Mutations in a minibinder designed against a Sphingomonadales ATPase

The target was an ATPase from Sphingomonadales, or possibly one domain of it. The site spanned helices, strands and loops, and included both aromatic and charged side chains. Nothing was measured in the laboratory: all structures and effects on binding were computational predictions.

Target sequence: MADTITAETLRFERELAAPVETVWQYLIDPELRARWFMGGPTEAREGGKLGFTFAHEDLSDDDVPNPERYAGNQGKAWSETITRIEPPHLLAFTWNDGDAGEVTIELAEAGAVRTTLTLTHAGLRGAPDAKNFGGGWGAHLAVLEKRLAGERVANFWTLHAEAEARAVAALG

Starting minibinder, 79 residues: SKVEEVAEKLEEIEDKYDDYEDYDEGVDKVLELKEEVRELYAELGLEDSEEYEEIMELINEVLSEISYYVYFGYDPRRR

Here is the predicted structure of the unmutated complex.
Amino acid sequence: MADTITAETLRFERELAAPVETVWQYLIDPELRARWFMGGPTEAREGGKLGFTFAHEDLSDDDVPNPERYAGNQGKAWSETITRIEPPHLLAFTWNDGDAGEVTIELAEAGAVRTTLTLTHAGLRGAPDAKNFGGGWGAHLAVLEKRLAGERVANFWTLHAEAEARAVAALG
Amino acid sequence: SKVEEVAEKLEEIEDKYDDYEDYDEGVDKVLELKEEVRELYAELGLEDSEEYEEIMELINEVLSEISYYVYFGYDPRRR
């Protein structure tokens, strides 16, 4: 499980305790996606909209308010465009309408109840993107791992701080 | 006035930290200003004043906007 964090590209690889079809639903079903990332209206087709609503207080199983730094983001919504979709193995979408690159998520069967997920975020605009997106993806993928393993996520913001510190250290 | 003073400081922060690569530091500066105002009004016993509420609304509006850019990597000048 080796992360790549550079000023141009992020790559995360995770082995998840669920079949590919289950992990796929956690990408395209807005309610399941909201359990680890951000839910929102979803048109699961090439050119379709992938909607996101910031609701990060819902990611912690304990009552953890958003930090003051991000408190104003609660409830903000936007969407990206799906650029490629090949169910149940590949989902790619823009980030910031392409101005901050493109995210590609690939799912491969690793057994009857296990999936290898690879997330690549290419087209970063430099170290600030790598820190911010590396911290974000690292934290959200940790939540996904825990949700699929049936484990609690006591405090999302602790996972976020740890992931951001790892991203900063990698850019060193 | 104090309201005008804070508004001017917020503009200076927004002007200085106006690229996406600087927004993290911009958020830090807004949070520092917020704490300075909070401490001042607590010392004066004016935490319930309309002036304090107005100042906090100005600060929180800027904070919300800049922190949105930080988390999502959005650069409004590129749109």
């Amino acid at each position: 499980m080796a992360d790549t964090i550079t000023a141009e590209t992020l790559r995360f690889e995770r082995e998840l305790a669920a079949p590919v079809e289950t992990v796929w639903q956690y990408l395209i079903d807005p309610e399941l996606r909201a359990r680890w990332f951000m839910g929102g209206p979803t048109e699961a087709r090439e050119g379709g909209k992938l909607g996101f609503t910031f609701a990060h207080e819902d990611l912690s199983d304990d009552d953890v308010p958003n930090p003051e730094r991000y408190a104003g983001n609660q409830g903000k919504a936007w969407s990206e465009t799906i650029t490629r979709i090949e169910p149940p193995h590949l989902l790619a979408f823009t980030w910031n309408d392409g101005d901050a690159g493109e995210v590609t998520i690939e799912l491969a069967e690793a057994g009857a109840v296990r999936t290898t997920l690879t997330l690549t975020h290419a087209g970063l605009r430099g170290a600030p993107d790598a820190k911010n997106f590396g911290g974000g993806w690292g934290a959200h993928l940790a939540v996904l791992e825990k949700r699929l393993a049936g484990e609690r996520v006591a405090n999302f913001w602790t996972l976020h701080a740890e992931a951001e510190a790892r991203a900063v250290a990698a850019l060193g | 006035s104090k309201v005008e003073e804070v508004a001017e400081k917020l503009e200076e922060i927004e002007d200085k930290y106006d690229d996406y690569e600087d927004y993290d530091e911009g958020v830090d500066k807004v949070l520092e200003l917020k704490e300075e105002v909070r401490e001042l009004y607590a010392e004066l016993g004016l935490e319930d004043s309309e002036e304090y509420e107005e100042i906090m609304e100005l600060i929180n509006e800027v904070l919300s906007e800049i922190s949105y850019y930080v988390y999502f990597g959005y650069d409004p000048r590129r749109r």

The binder met the target mainly through helices 2 and 3 and neighbouring loops. Each design was built from and compared with the reference, meaning the best design so far, initially the starting sequence.

Design 1 combined S67E and F72Y in helix 3 and was predicted to diminish binding. Binder Ser67 had hydrogen-bonded to the backbone of target Arg69, while Phe72 had rested against target Met38, Phe54 and Trp78. The variant could not be placed reliably, and this design alone did not separate the two mutations.

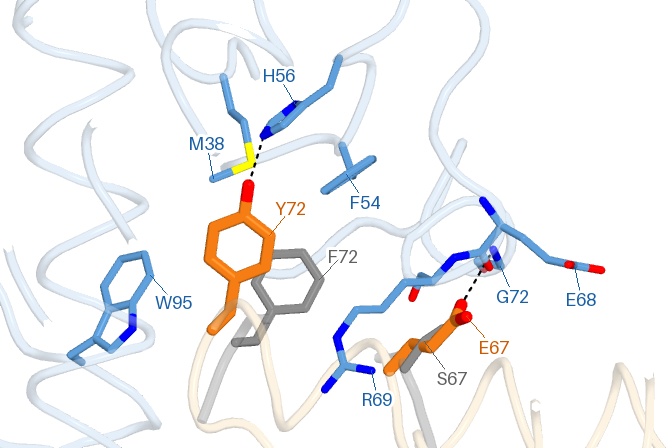
S67E and F72Y near target Arg69, Met38 and Phe54, with old side chains in gray, new ones in orange and target residues in blue. In every panel, a dashed line is a polar contact in that particular model; the text goes by what most predictions agree on, which may be fewer bonds.

Design 2, D24Y in helix 2, left predicted affinity about the same and was not kept. Salt bridges to target Arg69 and Lys131 gave way to packing against target Pro128 and Asn132, and binder Ser64 lost a backbone hydrogen bond to target Lys76. The new packing may have offset these losses.

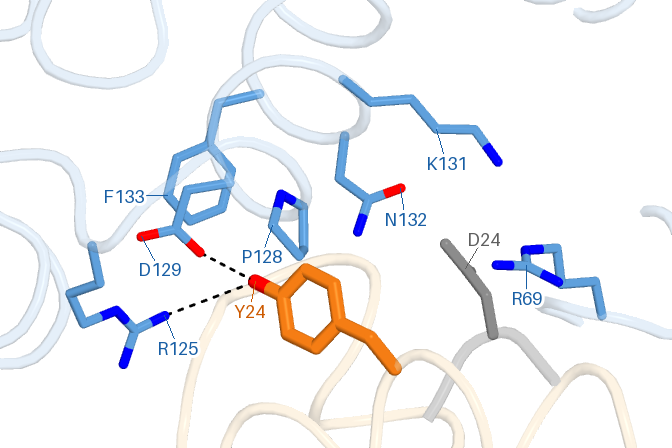
D24Y with target Arg69, Pro128, Lys131 and Asn132.

With L31K in helix 2, design 3 was expected to be a weaker binder. Binder Leu31 had lain against target Glu68. Although lysine might in principle pair with that acid, no dependable binding mode emerged, suggesting that leucine's nonpolar packing suited the spot better.

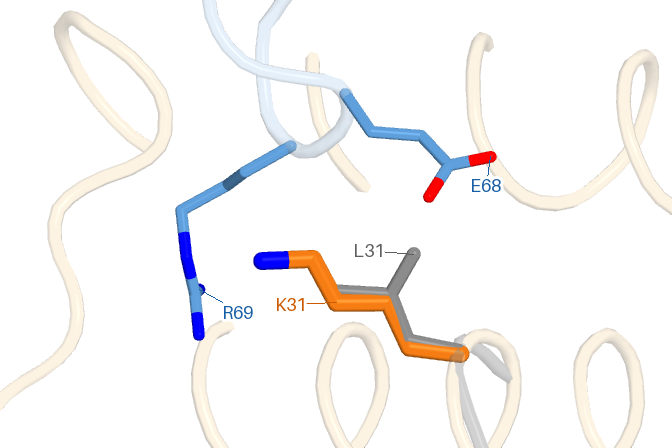
L31K overlaid on the reference pose, beside target Glu68 and Arg69.

Design 4 paired D24W with G73A, and predicted affinity fell. Tryptophan removed the charge behind binder Asp24's salt bridges, while alanine added a methyl group where the loop after helix 3 had made a backbone hydrogen bond to target Arg125. The new arrangement was uncertain, although the earlier tolerance of Tyr24 cast some suspicion on G73A.

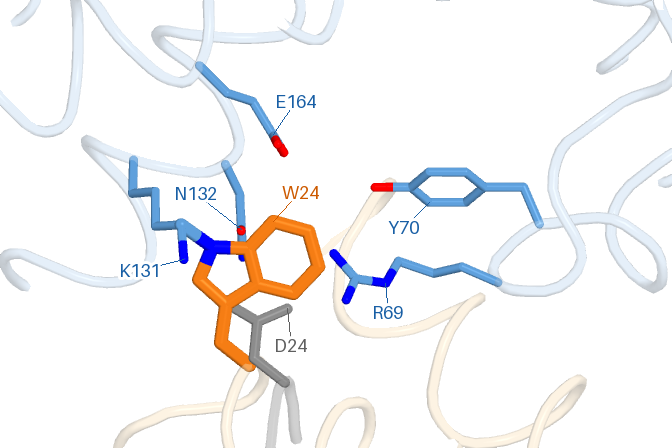
D24W with target Arg69, Tyr70, Lys131 and Asn132.

In design 5, Y20Q made little difference to predicted binding and was set aside. Binder Tyr20, in the loop before helix 2, had leaned on target Arg125 and hydrogen-bonded to its backbone. Glutamine made no lasting contact, so these interactions appeared dispensable.

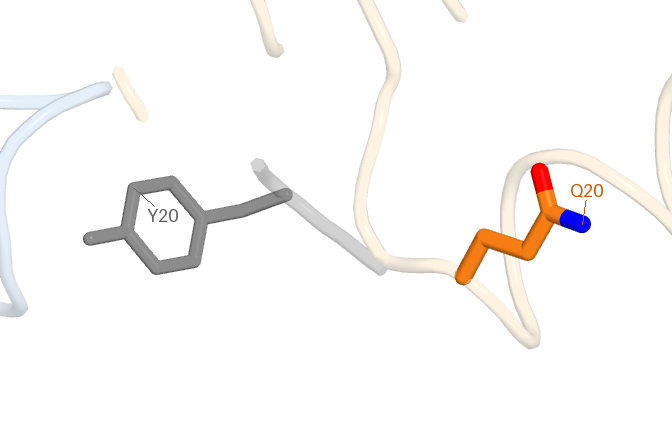
Y20Q, with the earlier binder superimposed on the new pose.

Design 6 carried F72Y alone, and predicted affinity held steady, leaving the reference unchanged. The tyrosine retained the contact with target Trp78 and the backbone hydrogen bond to target Trp95, but packed against Trp95 instead of Met38 and Phe54. This tolerance implicated S67E, alone or in combination, in the result of design 1.

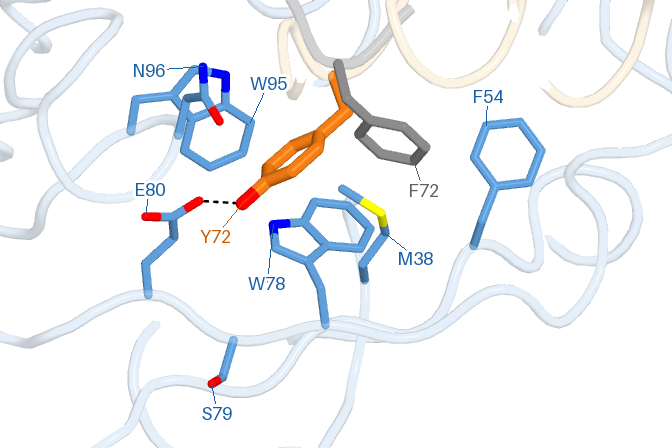
F72Y among target Met38, Phe54, Trp78 and Trp95.

Design 7 introduced V70E and D75Q, and predicted affinity rose sharply. Binder Glu70, in helix 3, kept valine's backbone hydrogen bond to target Asn132 and added a salt bridge to target Arg69. Loop residue 75 only grazed the target before and after, and binder Tyr68 lost contact with target Asn73. The new charge pair seemed the likelier cause of the gain, and both mutations entered the reference.

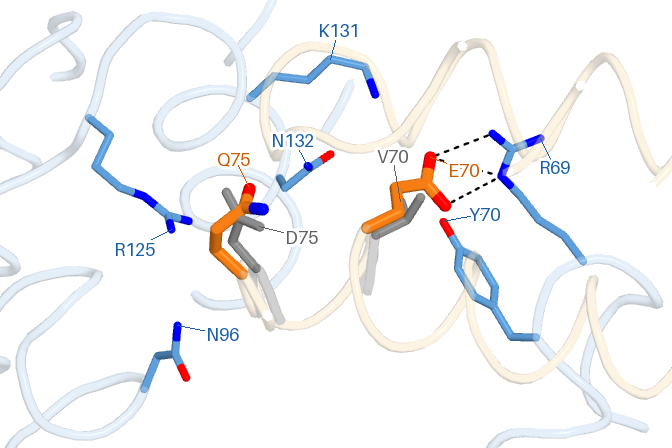
V70E and D75Q with target Arg69, Asn96, Arg125 and Asn132.

K34Y, Y71T and F72W, in design 8, were predicted to diminish binding greatly. Binder Lys34 had formed a salt bridge with target Glu68, and Tyr71 had nestled against target Phe54, Tyr70 and His160 while hydrogen-bonding to His56. The complex could not be modelled with confidence; the lost charge, the lost ring or the added bulk at binder position 72 could each have contributed.

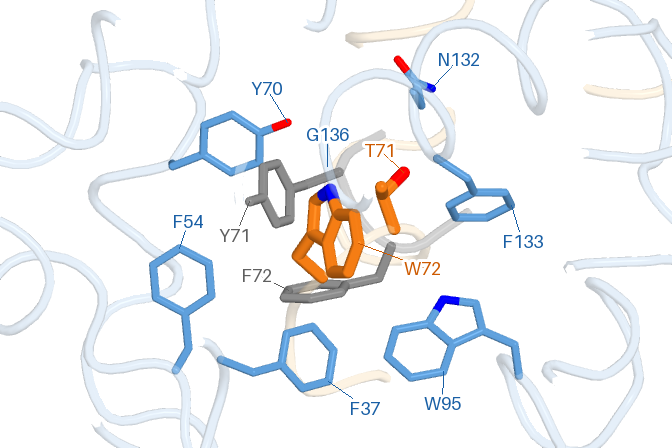
Y71T and F72W with target Phe54, Tyr70, Trp95 and Phe133.

In design 9, E70S caused the modelled interface to deteriorate. Serine preserved the backbone hydrogen bond to target Asn132 but gave up the salt bridge to target Arg69. Because binder Gln75 was still present, the result supported a contribution from the glutamate itself in design 7.

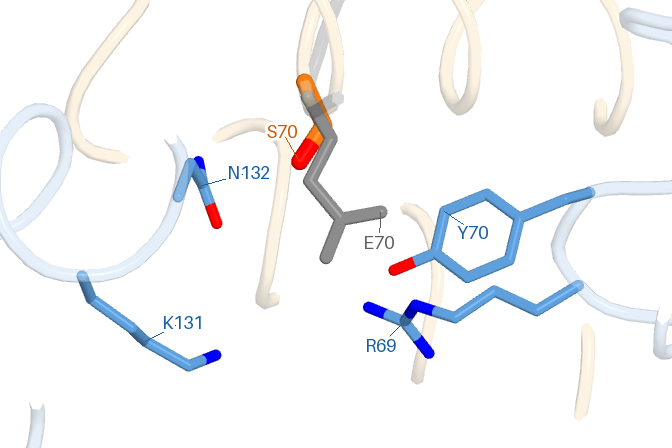
E70S beside target Arg69 and Asn132.

Design 10, bearing L63K and G73L, was expected to be a far weaker binder. Binder Leu63 in helix 3 had only brushed target Glu68 and Arg69, whereas Gly73 had hydrogen-bonded to target Arg125. As in design 4, no reliable placement was found. The loop may have needed glycine's small size or backbone freedom, but Gly73 was never mutated alone.

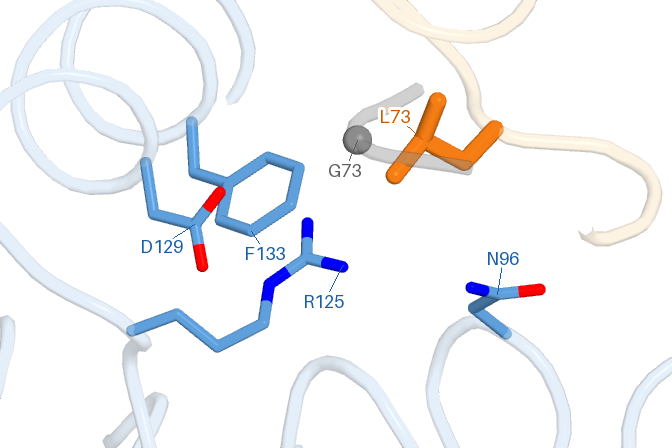
G73L overlaid on the reference pose, near target Asn96, Arg125, Asp129 and Phe133.

Design 11, Y68F in helix 3, was predicted to boost binding and became the reference. Tyrosine had packed against target Lys76, whereas phenylalanine also reached target Asn73 and Trp78. Binder Ser67 and Glu70 both gained packing against target Tyr70, and Glu70 hydrogen-bonded to it as well. Removing the hydroxyl probably let the ring and its helix settle more closely.

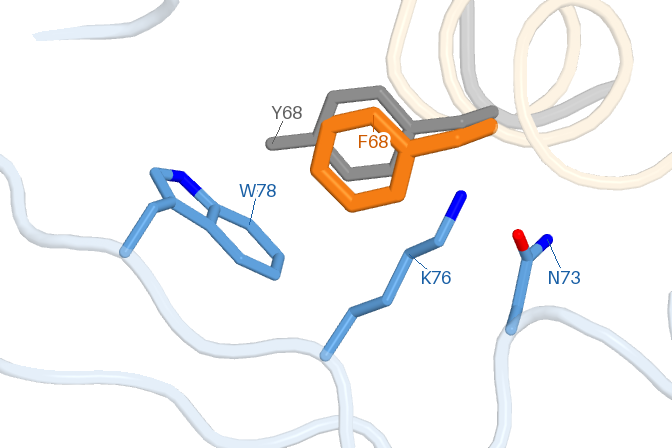
Y68F with target Asn73, Lys76 and Trp78.

With D24E, F68L and Y74A in design 12, predicted affinity dropped. Binder Glu24 kept the salt bridge to target Lys131 but not to Arg69, Leu68 did not reach target Trp78, and Ala74 in the loop scarcely met target Asn96. Hydrogen bonds were gained at binder Ser67 and Tyr71 but lost at Ser64 and Glu70. Poorer charge pairing and reduced packing may both have mattered.

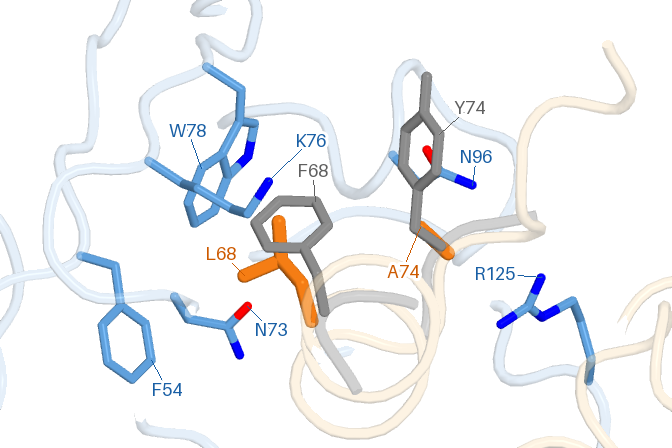
F68L and Y74A with target Asn73, Lys76, Trp78 and Asn96.

Design 13 combined E21Q, D24Q and D28S, and the modelled interface deteriorated markedly. Binder positions 24 and 28 lost their salt bridges to target Arg69, and Gln24 held target Lys131 by a hydrogen bond only. Gln21 packed against target Pro128, while shifts along helix 3 included binder Tyr71 parting from target Phe54. Removing acids opposite basic residues was a plausible cause, though no single mutation could be blamed.

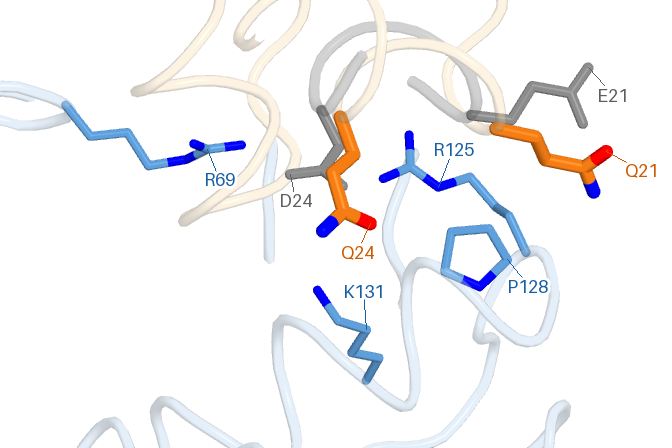
E21Q and D24Q with target Arg69, Pro128 and Lys131.

Design 14 carried D22N, V27T and E53K and was expected to be a stronger binder, so all three were retained. Binder Thr27 in helix 2 lay against target Arg69, as valine had. Positions 22, in a loop, and 53, in helix 3, had no persistent target contact before or after. The contacts did not explain the gain.

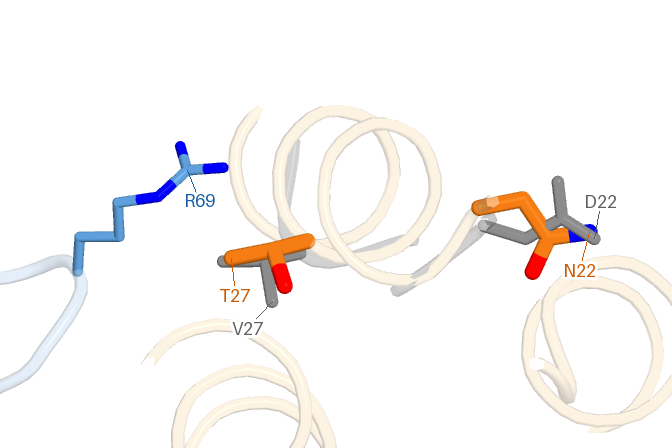
D22N and V27T with target Arg69.

In design 15, D24S and S64H lowered predicted affinity. Binder Ser24 kept a backbone hydrogen bond to target Arg69 but lost the salt bridges. In helix 3, His64 still touched target Gly72 but lacked serine's side-chain hydrogen bonds to Gly72 and Lys76. Binder Ser67 and Glu70 also lost their contacts with target Tyr70. Either mutation could have been responsible.

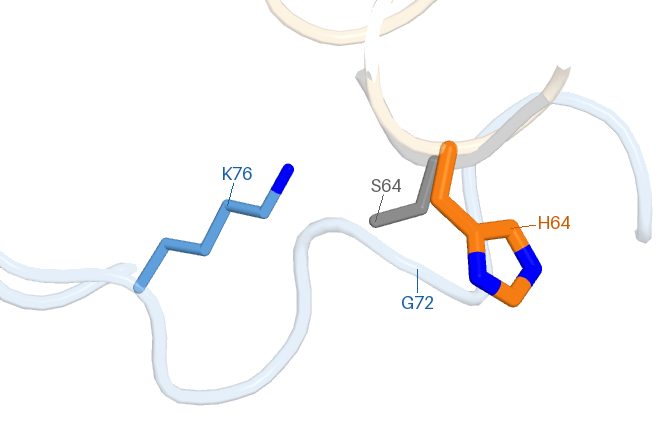
S64H beside target Gly72 and Lys76.

Design 14 was the best overall, carrying D22N, V27T, E53K, Y68F, V70E and D75Q. Its interface was modelled with confidence, and it was predicted to be a far better binder than the starting design.

Final sequence: SKVEEVAEKLEEIEDKYDDYENYDEGTDKVLELKEEVRELYAELGLEDSEEYKEIMELINEVLSEISFYEYFGYQPRRR

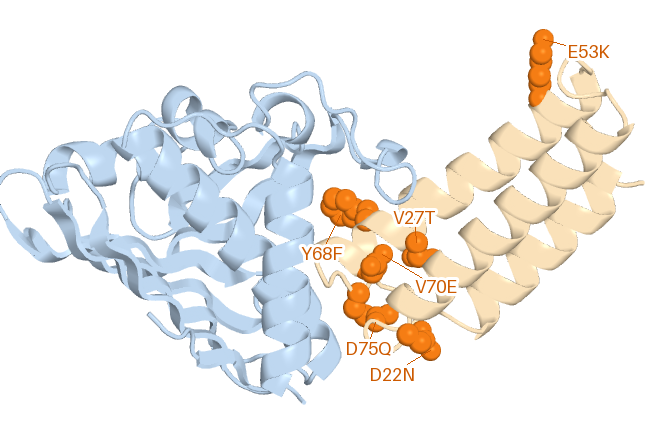
The final complex, with the target in pale blue, the binder in pale orange and side chains that differ from the start as orange spheres.

Overall, the predictions favoured a binder that matched the target's charges and covered its aromatic surface. In the charged region, they favoured aspartates at binder positions 24 and 28 and glutamate at 70 around target Arg69, with Asp24 also reaching target Lys131. Target Glu68 was met by the binder's nonpolar Leu31 and basic Lys34 and Arg38, the last of which was never varied. In the aromatic region, they favoured binder Phe68 against target Lys76 and Trp78, binder Tyr71 against target Phe54 and His56, and phenylalanine or tyrosine at 72. Small residues accompanied these rings, with serines at binder positions 64 and 67 and glycine at 73, whereas Tyr20 proved replaceable.

The clearest things to avoid in the binder were lysine at 31 and loss of the acid at 70. Less certainly, because the mutations came in combinations, the predictions also disfavoured neutralising 24 and 28 together, removing the rings at 68, 71 or 74, and enlarging the residues at 64, 67 or 73.